The starting design was a 78-residue minibinder directed at an OmpA-like domain-containing protein from unclassified Candidatus Rokubacteria. All structures and binding effects described here were computed, and none was measured.

Target sequence: MENVQFESGRAEIQAKCADKIAKLAAWMNENRQVAIALDGHVDDTKANDNDPTLGGRRVSAVRGALIAAGIAPGRISAGTFGAREPVCRDATDECLALNRRVEVLGARP

Starting binder sequence: MLEKIAKELYEAMKSGDKKALKKAKKKLKKLQGNNFAVDLSSPNPASAKIREDGKPIKQVMFDGKTGKTIVFKPIKIQ

This is the structural model for those sequences.
Amino acid sequence: MENVQFESGRAEIQAKCADKIAKLAAWMNENRQVAIALDGHVDDTKANDNDPTLGGRRVSAVRGALIAAGIAPGRISAGTFGAREPVCRDATDECLALNRRVEVLGARP
Amino acid sequence: MLEKIAKELYEAMKSGDKKALKKAKKKLKKLQGNNFAVDLSSPNPASAKIREDGKPIKQVMFDGKTGKTIVFKPIKIQ
């Protein structure tokens, strides 16, 4: 699954990501044995994204959207890595935007 | 190996044993080089995330309530 991307300094789920989250929720509803892990990330090269709470707020937004779609809270694990795990280190805006993200992994019993 | 280390991370975090935490992280570094990250955020369970070529390939989490290790992997949704 592709990462959920965010605008600099923001934790709101972008409209362009809503379909991605809806598909995740539908898949979890079809596979009720599955649990997921959500992990939040920030881009510390931008002053408004260099906020120790932002990664967690991004995860809370995605988790909240899944719960609103009917996913049991116990199926969702949440974490944050802040800026410690960049996926792209180039100075371009396109590259740095990849770091502003929530990553999703899944587990089957 | 990773499952055992995930339990060690959890137990070290739970007890506040900084020496045990450092040892568990050393085991991860020996096994994975620099291709891992550890999350010890409360209230979340302690976990280790493993990457190859910048992409997450596995995350291992010990659930202290059930005594079970959970392994998370990339998912494909269509």

The binder lay across the target's β-sheet. Binder F72, on strand 4, packed against target A35–A37 and L105–A107, and binder K73 paired backbones with target G106. In the following loop, binder I75 and I77 rested on target M1 and W27, with I77 also reaching helix residues K23 and L24. On the more polar side, binder A37, D39 and K49 packed on target F81. Binder K49 formed salt bridges with target D39 and E103, and binder R51 with target E85 and E103. Each round mutated the best design so far, the incumbent.

Carrying F36->A, R51->Y, F72->V and I75->V in round 1, the binder was predicted to bind worse than the starting design. It had no dependable pose, so new contacts could not be assigned. The mutations removed the charge at binder position 51 and shrank three hydrophobic side chains, two of them well packed on the target, but their effects could not be separated.

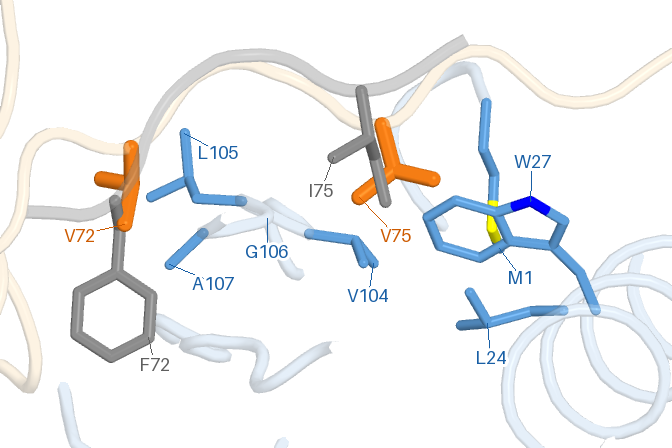
Binder I75->V and F72->V near target M1, W27 and L105–A107, with old side chains in gray, new ones in orange and target residues in blue. Throughout, dashed lines are the polar contacts of just the one model drawn; only those that persist from model to model count as bonds in the text.

When V38->L and P56->V were introduced in round 2, predicted affinity rose. On strand 1, binder L38 made a backbone hydrogen bond to target R84, which valine had only grazed. On strand 3, binder V56 gave up proline's packing on target E103 and only brushed L105. Binder K49 gained a hydrogen bond to target H41, while binder R51 lost both its bridge to target E103 and its proximity to the like-charged R101. A small resettling of the interface may explain the gain. This variant became the incumbent.

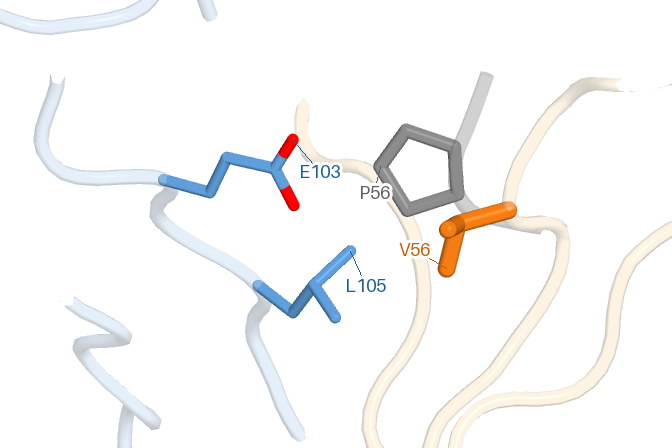
Binder P56->V beside target E103 and L105.

Making A20->K, A37->E, S47->Y and F72->R in round 3 sent predicted binding down sharply, and no reliable pose emerged. Binder A20 and S47 had contributed little contact. The likelier causes were a charged arginine on the nonpolar patch that binder F72 had covered, and a glutamate at binder position 37, next to the acidic target E85.

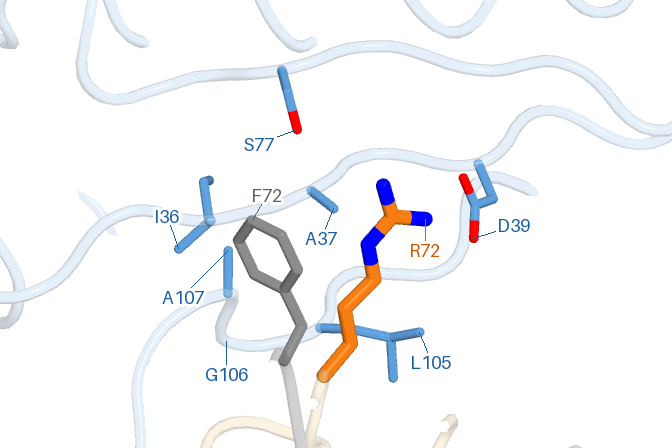
Binder F72->R with target I36, A37, D39 and L105–A107.

With K26->N, L38->V, P45->K and R51->Y, the round 4 binder was predicted to bind much like the incumbent, which was retained. Binder position 26 stayed out of contact, and K45 reached the backbone of target A78. Binder V38 kept the hydrogen bond to target R84, so that bond did not require leucine. Binder Y51 packed on target E85 in place of the salt bridge, suggesting that the charge was replaceable, at least in this combination.

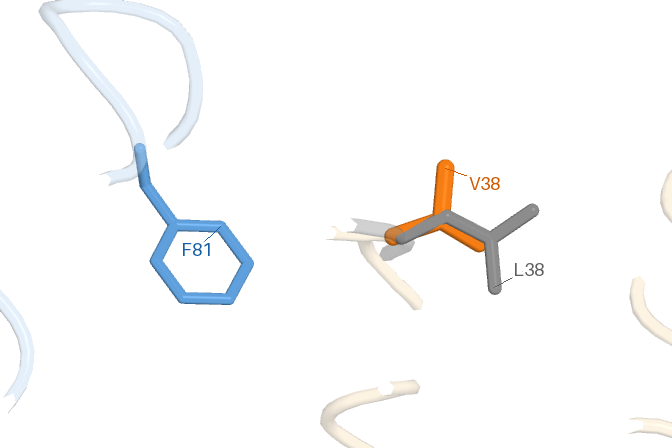
Binder L38->V next to target F81.

Once K49->R, V60->I, F72->Y and I77->F were introduced in round 5, predicted affinity fell steeply. Binder R49 kept contact with target F81 and E103 but lost D39 and H41. Binder Y72 no longer packed on target A35, F77 kept isoleucine's partners, and I60 stayed off the interface. Hydrogen bonds from binder strand 1 to target T80 and R84 also disappeared. These chemically conservative changes together appeared to disturb a close fit.

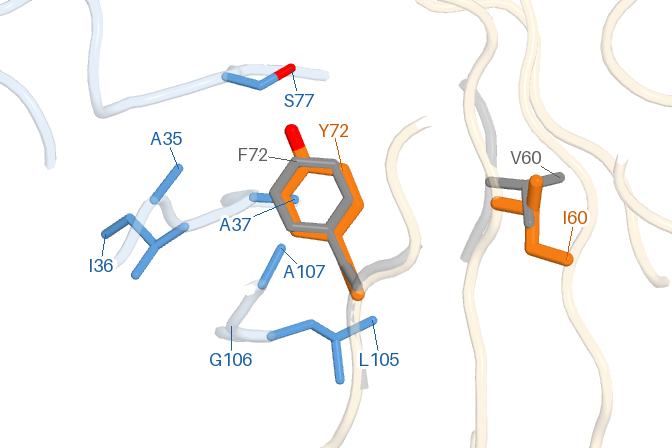
Binder F72->Y and V60->I, with target A35–A37 and L105–A107.

Round 6 made R51->H, P74->V, I77->D and Q78->N, and predicted binding dropped far below the incumbent's. The binder could not be placed with confidence. Binder P74 had packed on target L105, and I77 on a largely hydrophobic surface around target L24 and W27. An aspartate would suit that surface poorly, although losing the proline or the salt bridge from binder R51 may also have mattered.

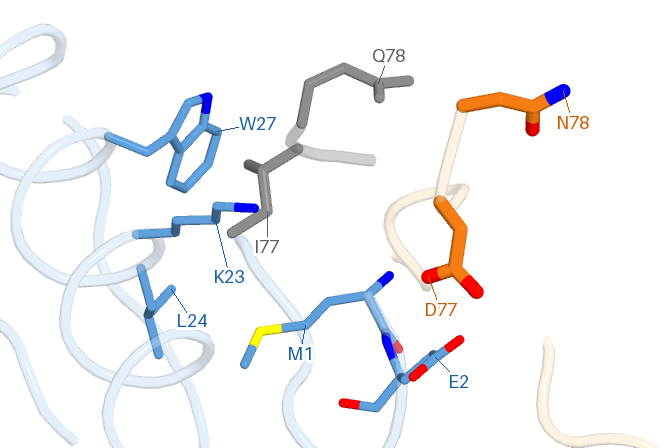
Binder I77->D and Q78->N, laid onto the earlier design's pose, near target M1, K23, L24 and W27.

Carrying only F72->M in round 7, the binder was predicted to bind far worse than the incumbent, and its pose became uncertain. Phenylalanine had spanned target A35–A37 and L105–A107. Methionine is also hydrophobic, so the result suggested that this patch of small residues needed the broad, rigid shape of the phenyl ring as well.

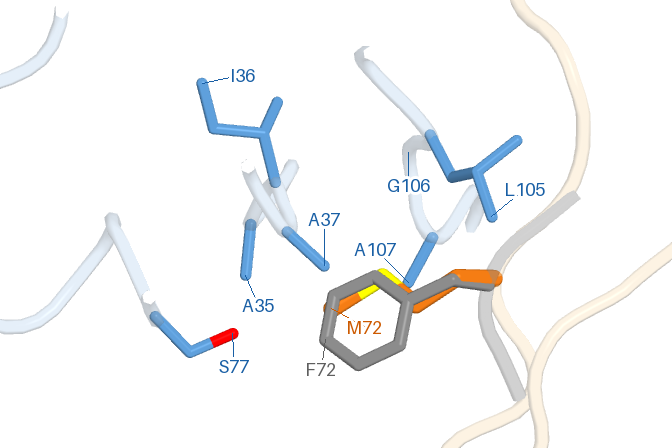
Binder F72->M over target A35–A37 and L105–A107.

When D39->M, R51->M, F72->K and I75->P were combined in round 8, predicted affinity fell heavily, with no trustworthy pose. The side chains replaced had included binder D39, hydrogen-bonded to the backbone of target T80, and binder R51, bridged to target E85. Lysine brought a charge to the phenyl ring's site, and proline lacks the amide hydrogen that binder I75 may have used in pairing with target M1. Any of these could have contributed.

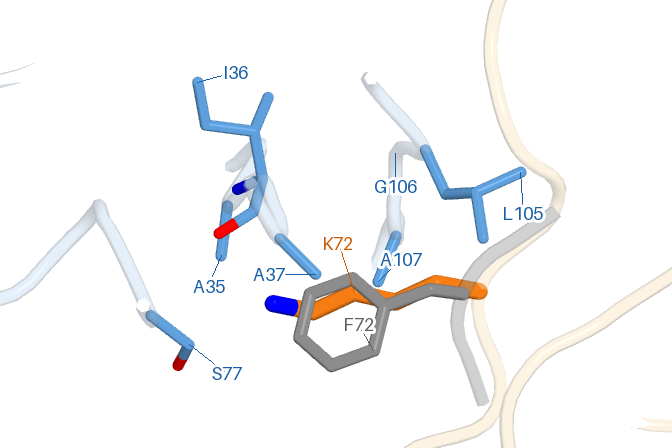
Binder F72->K, laid onto the earlier design's pose, over target A35–A37 and L105–A107.

Making D39->Y and I77->D in round 9 lowered predicted binding. Binder Y39 packed along target G79, T80 and F81 but lacked aspartate's hydrogen bond. Binder D77 made no lasting contact, leaving the target's helix without isoleucine's packing. That lost hydrophobic contact was a plausible cause, though it was not isolated.

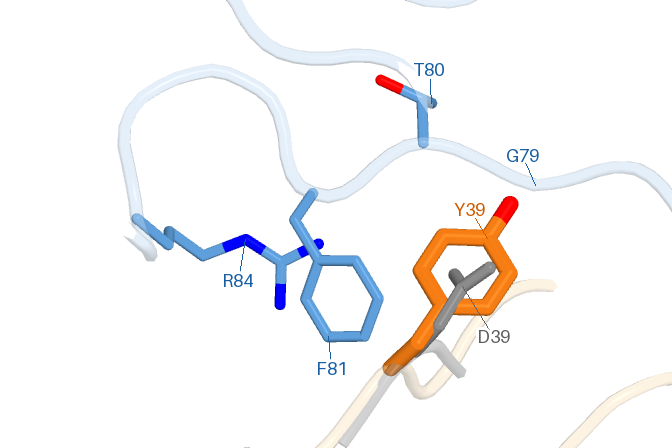
Binder D39->Y beside target G79, T80, F81 and R84.

With R51->V and I77->A, the round 10 binder was predicted to bind much worse than the incumbent and found no well-defined position. Both side chains were shortened. Valine could not form a salt bridge with target E85, and alanine was probably too small to cover target M1, K23, L24 and W27.

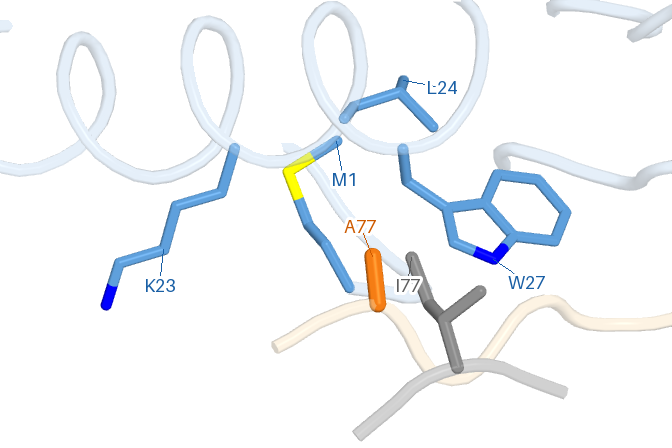
Binder I77->A facing target M1, K23, L24 and W27.

When Q78->D was introduced alone in round 11, predicted affinity held, and the incumbent stayed. The binder's terminal glutamine had only skimmed target K23, and aspartate made no persistent contact. This position appeared to lie outside the working interface.

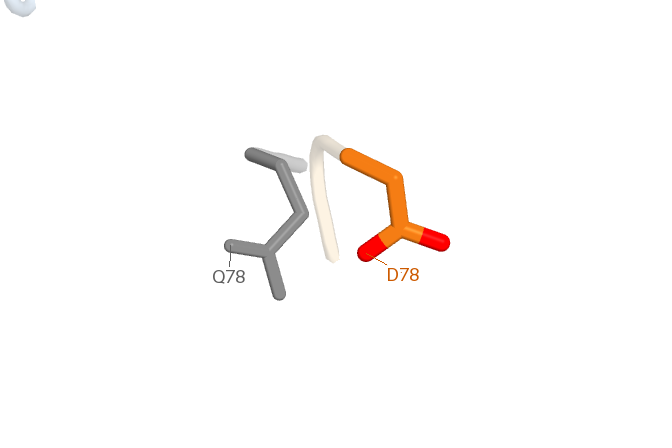
Binder Q78->D, with no target residue close enough to be drawn.

Round 12 made K49->N, R51->H, Q59->L and I77->L, and predicted binding went down markedly. No credible pose remained. Binder K49 and R51 had paired with target D39, E103 and E85, and binder Q59 had hydrogen-bonded to target D39. Stripping these partners from an acidic surface probably hurt, while the cost of leucine at binder position 77 was unresolved.

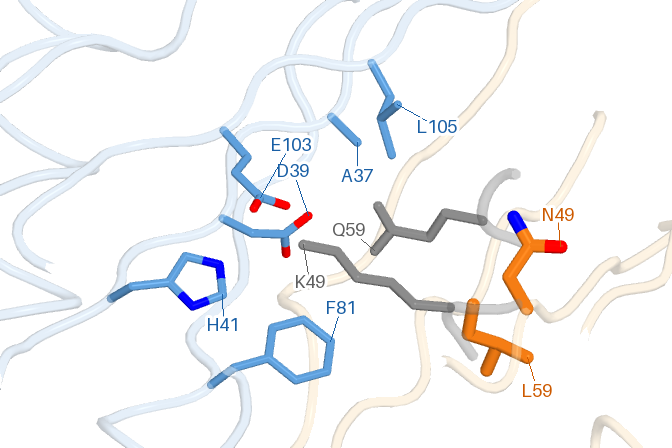
Binder K49->N and Q59->L, laid onto the earlier design's pose, near target D39, H41, F81, E103 and L105.

Carrying I75->Q alone in round 13, the binder was predicted to bind far worse than the incumbent, without a settled pose. Isoleucine had packed on target M1, W27 and G106 while pairing backbones with M1. Glutamine could in principle keep that backbone bond, so the loss pointed to the side chain, a polar amide in a nonpolar site.

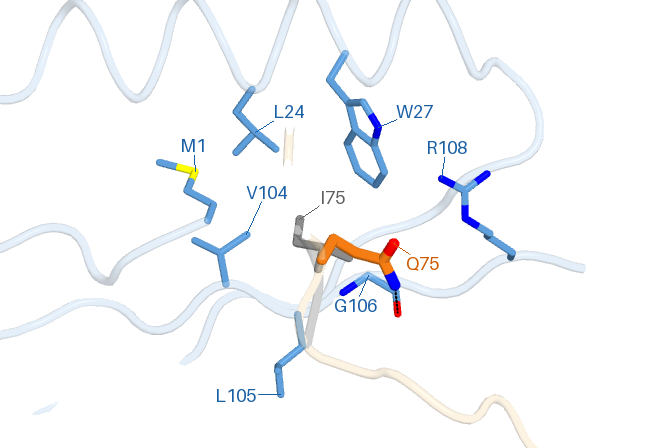
Binder I75->Q among target M1, L24, W27 and V104–G106.

When K4->E, S47->R, Q59->E and K73->E were introduced in round 14, predicted affinity rose. On strand 2, serine had scarcely reached target F81, whereas binder R47 formed a salt bridge with target D39, hydrogen-bonded to S77 and packed on S77 and A78. These contacts may have outweighed the loss of binder K49's bridge to target D39 and the placement of binder E59 near that same acid, where glutamine had made a hydrogen bond. Binder E73 kept the backbone pairing with target G106, and E4 lay away from the target. All four mutations were carried forward.

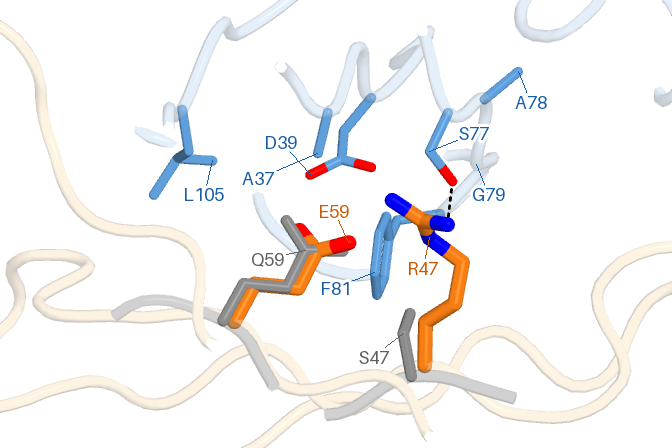
Binder Q59->E and S47->R near target D39, S77–G79, F81 and L105.

Making A37->V and L38->A in round 15 reduced predicted binding greatly. Binder V37 still packed on target F81 and E85, but A38 lost the backbone hydrogen bond to target R84, and binder D39 lost its packing on target T80. Extra bulk at position 37 or reduced bulk at 38 may have shifted strand 1 against this target loop.

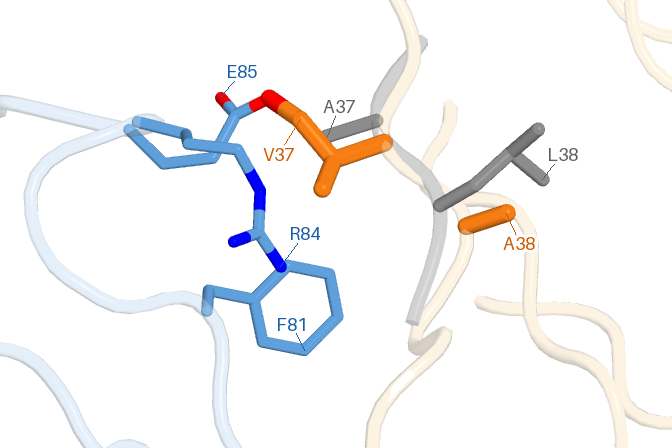
Binder A37->V and L38->A against target F81, R84 and E85.

With R47->E as its only mutation, the round 16 binder was predicted to bind worse than the incumbent. Glutamate lost arginine's contacts with target S77 and A78 and set a negative charge near target D39. Binder K49 regained its bridge to that aspartate, evidently without compensating. The result supported a long, basic side chain at position 47.

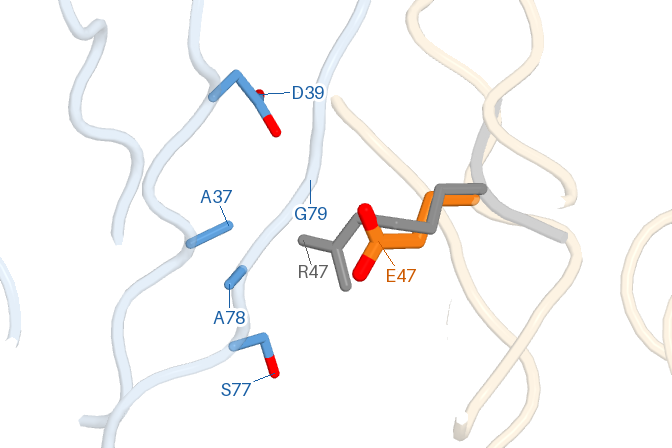
Binder R47->E near target D39 and S77–G79.

When N44->T and R51->I were introduced in round 17, predicted affinity fell substantially. Neither residue at binder position 44 made steady contact. Binder I51 only grazed target E85, and binder D39 and R47 also lost contacts. Since tyrosine had been tolerated in round 4, reach toward target E85 may have mattered more than charge, although an effect of threonine on the binder's loop could not be excluded.

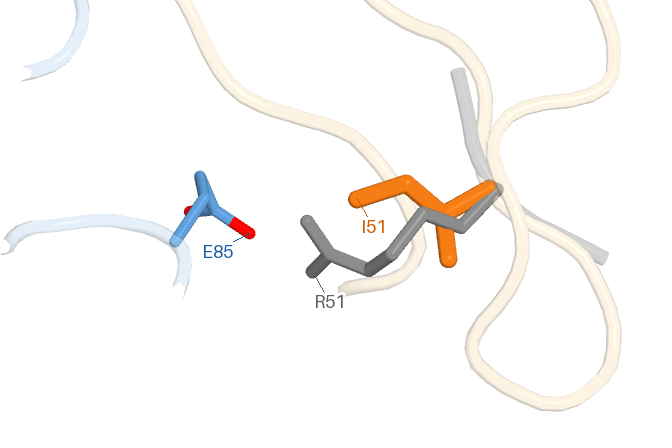
Binder R51->I beside target E85.

Making P45->E in round 18 raised predicted binding. Proline had made no steady contact, and glutamate, on strand 2, only brushed target A78. Binder R47 gained packing on target F81, while binder D39 lost packing on target G79. These small shifts did not clearly explain the gain, and the mutation was kept.

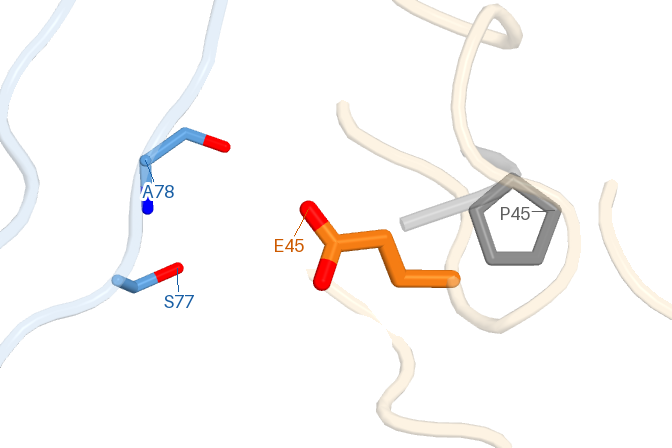
Binder P45->E near target S77 and A78.

The round 18 design was the best overall, with a confidently modelled interface and far better predicted binding than the start. It carried K4->E, V38->L, P45->E, S47->R, P56->V, Q59->E and K73->E.

Final binder sequence: MLEEIAKELYEAMKSGDKKALKKAKKKLKKLQGNNFALDLSSPNEARAKIREDGKVIKEVMFDGKTGKTIVFEPIKIQ

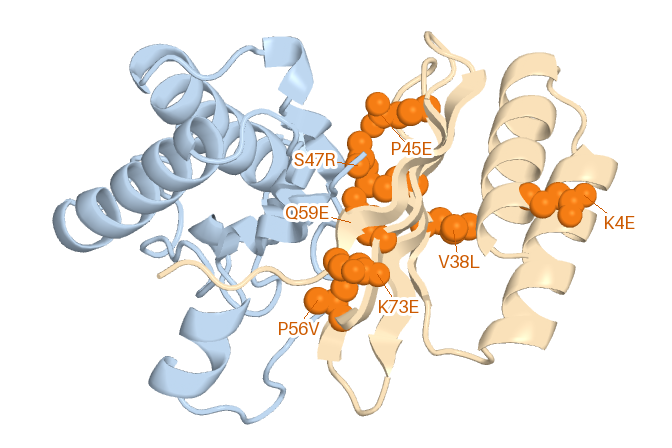
The final complex, with the target in pale blue, the binder in pale orange and side chains that differ from the start as orange spheres.

The predictions favored a hydrophobic anchor beside a polar, partly basic surface. The anchor needed phenylalanine at binder position 72, over target A35–A37 and L105–A107, and isoleucine at 75, against target W27 and G106. Isoleucine at 77 also appeared important for covering the target's helix, while position 73 paired through its backbone with either charge.

On the polar side, the predictions favored arginine at binder position 47, along target S77–F81, lysine at 49, toward target H41 and E103, and a side chain at 51 large enough to reach target E85. Binder A37, L38 and D39 suited the target loop from T80 to E85, and glutamate was preferred to proline at 45. The changes to avoid were replacing F72, placing polar or smaller residues at 75 or 77, and putting an acid at 47. Apart from those at positions 45, 47, 72, 75 and 78, mutations were tested only in combination, so the other preferences were less certain.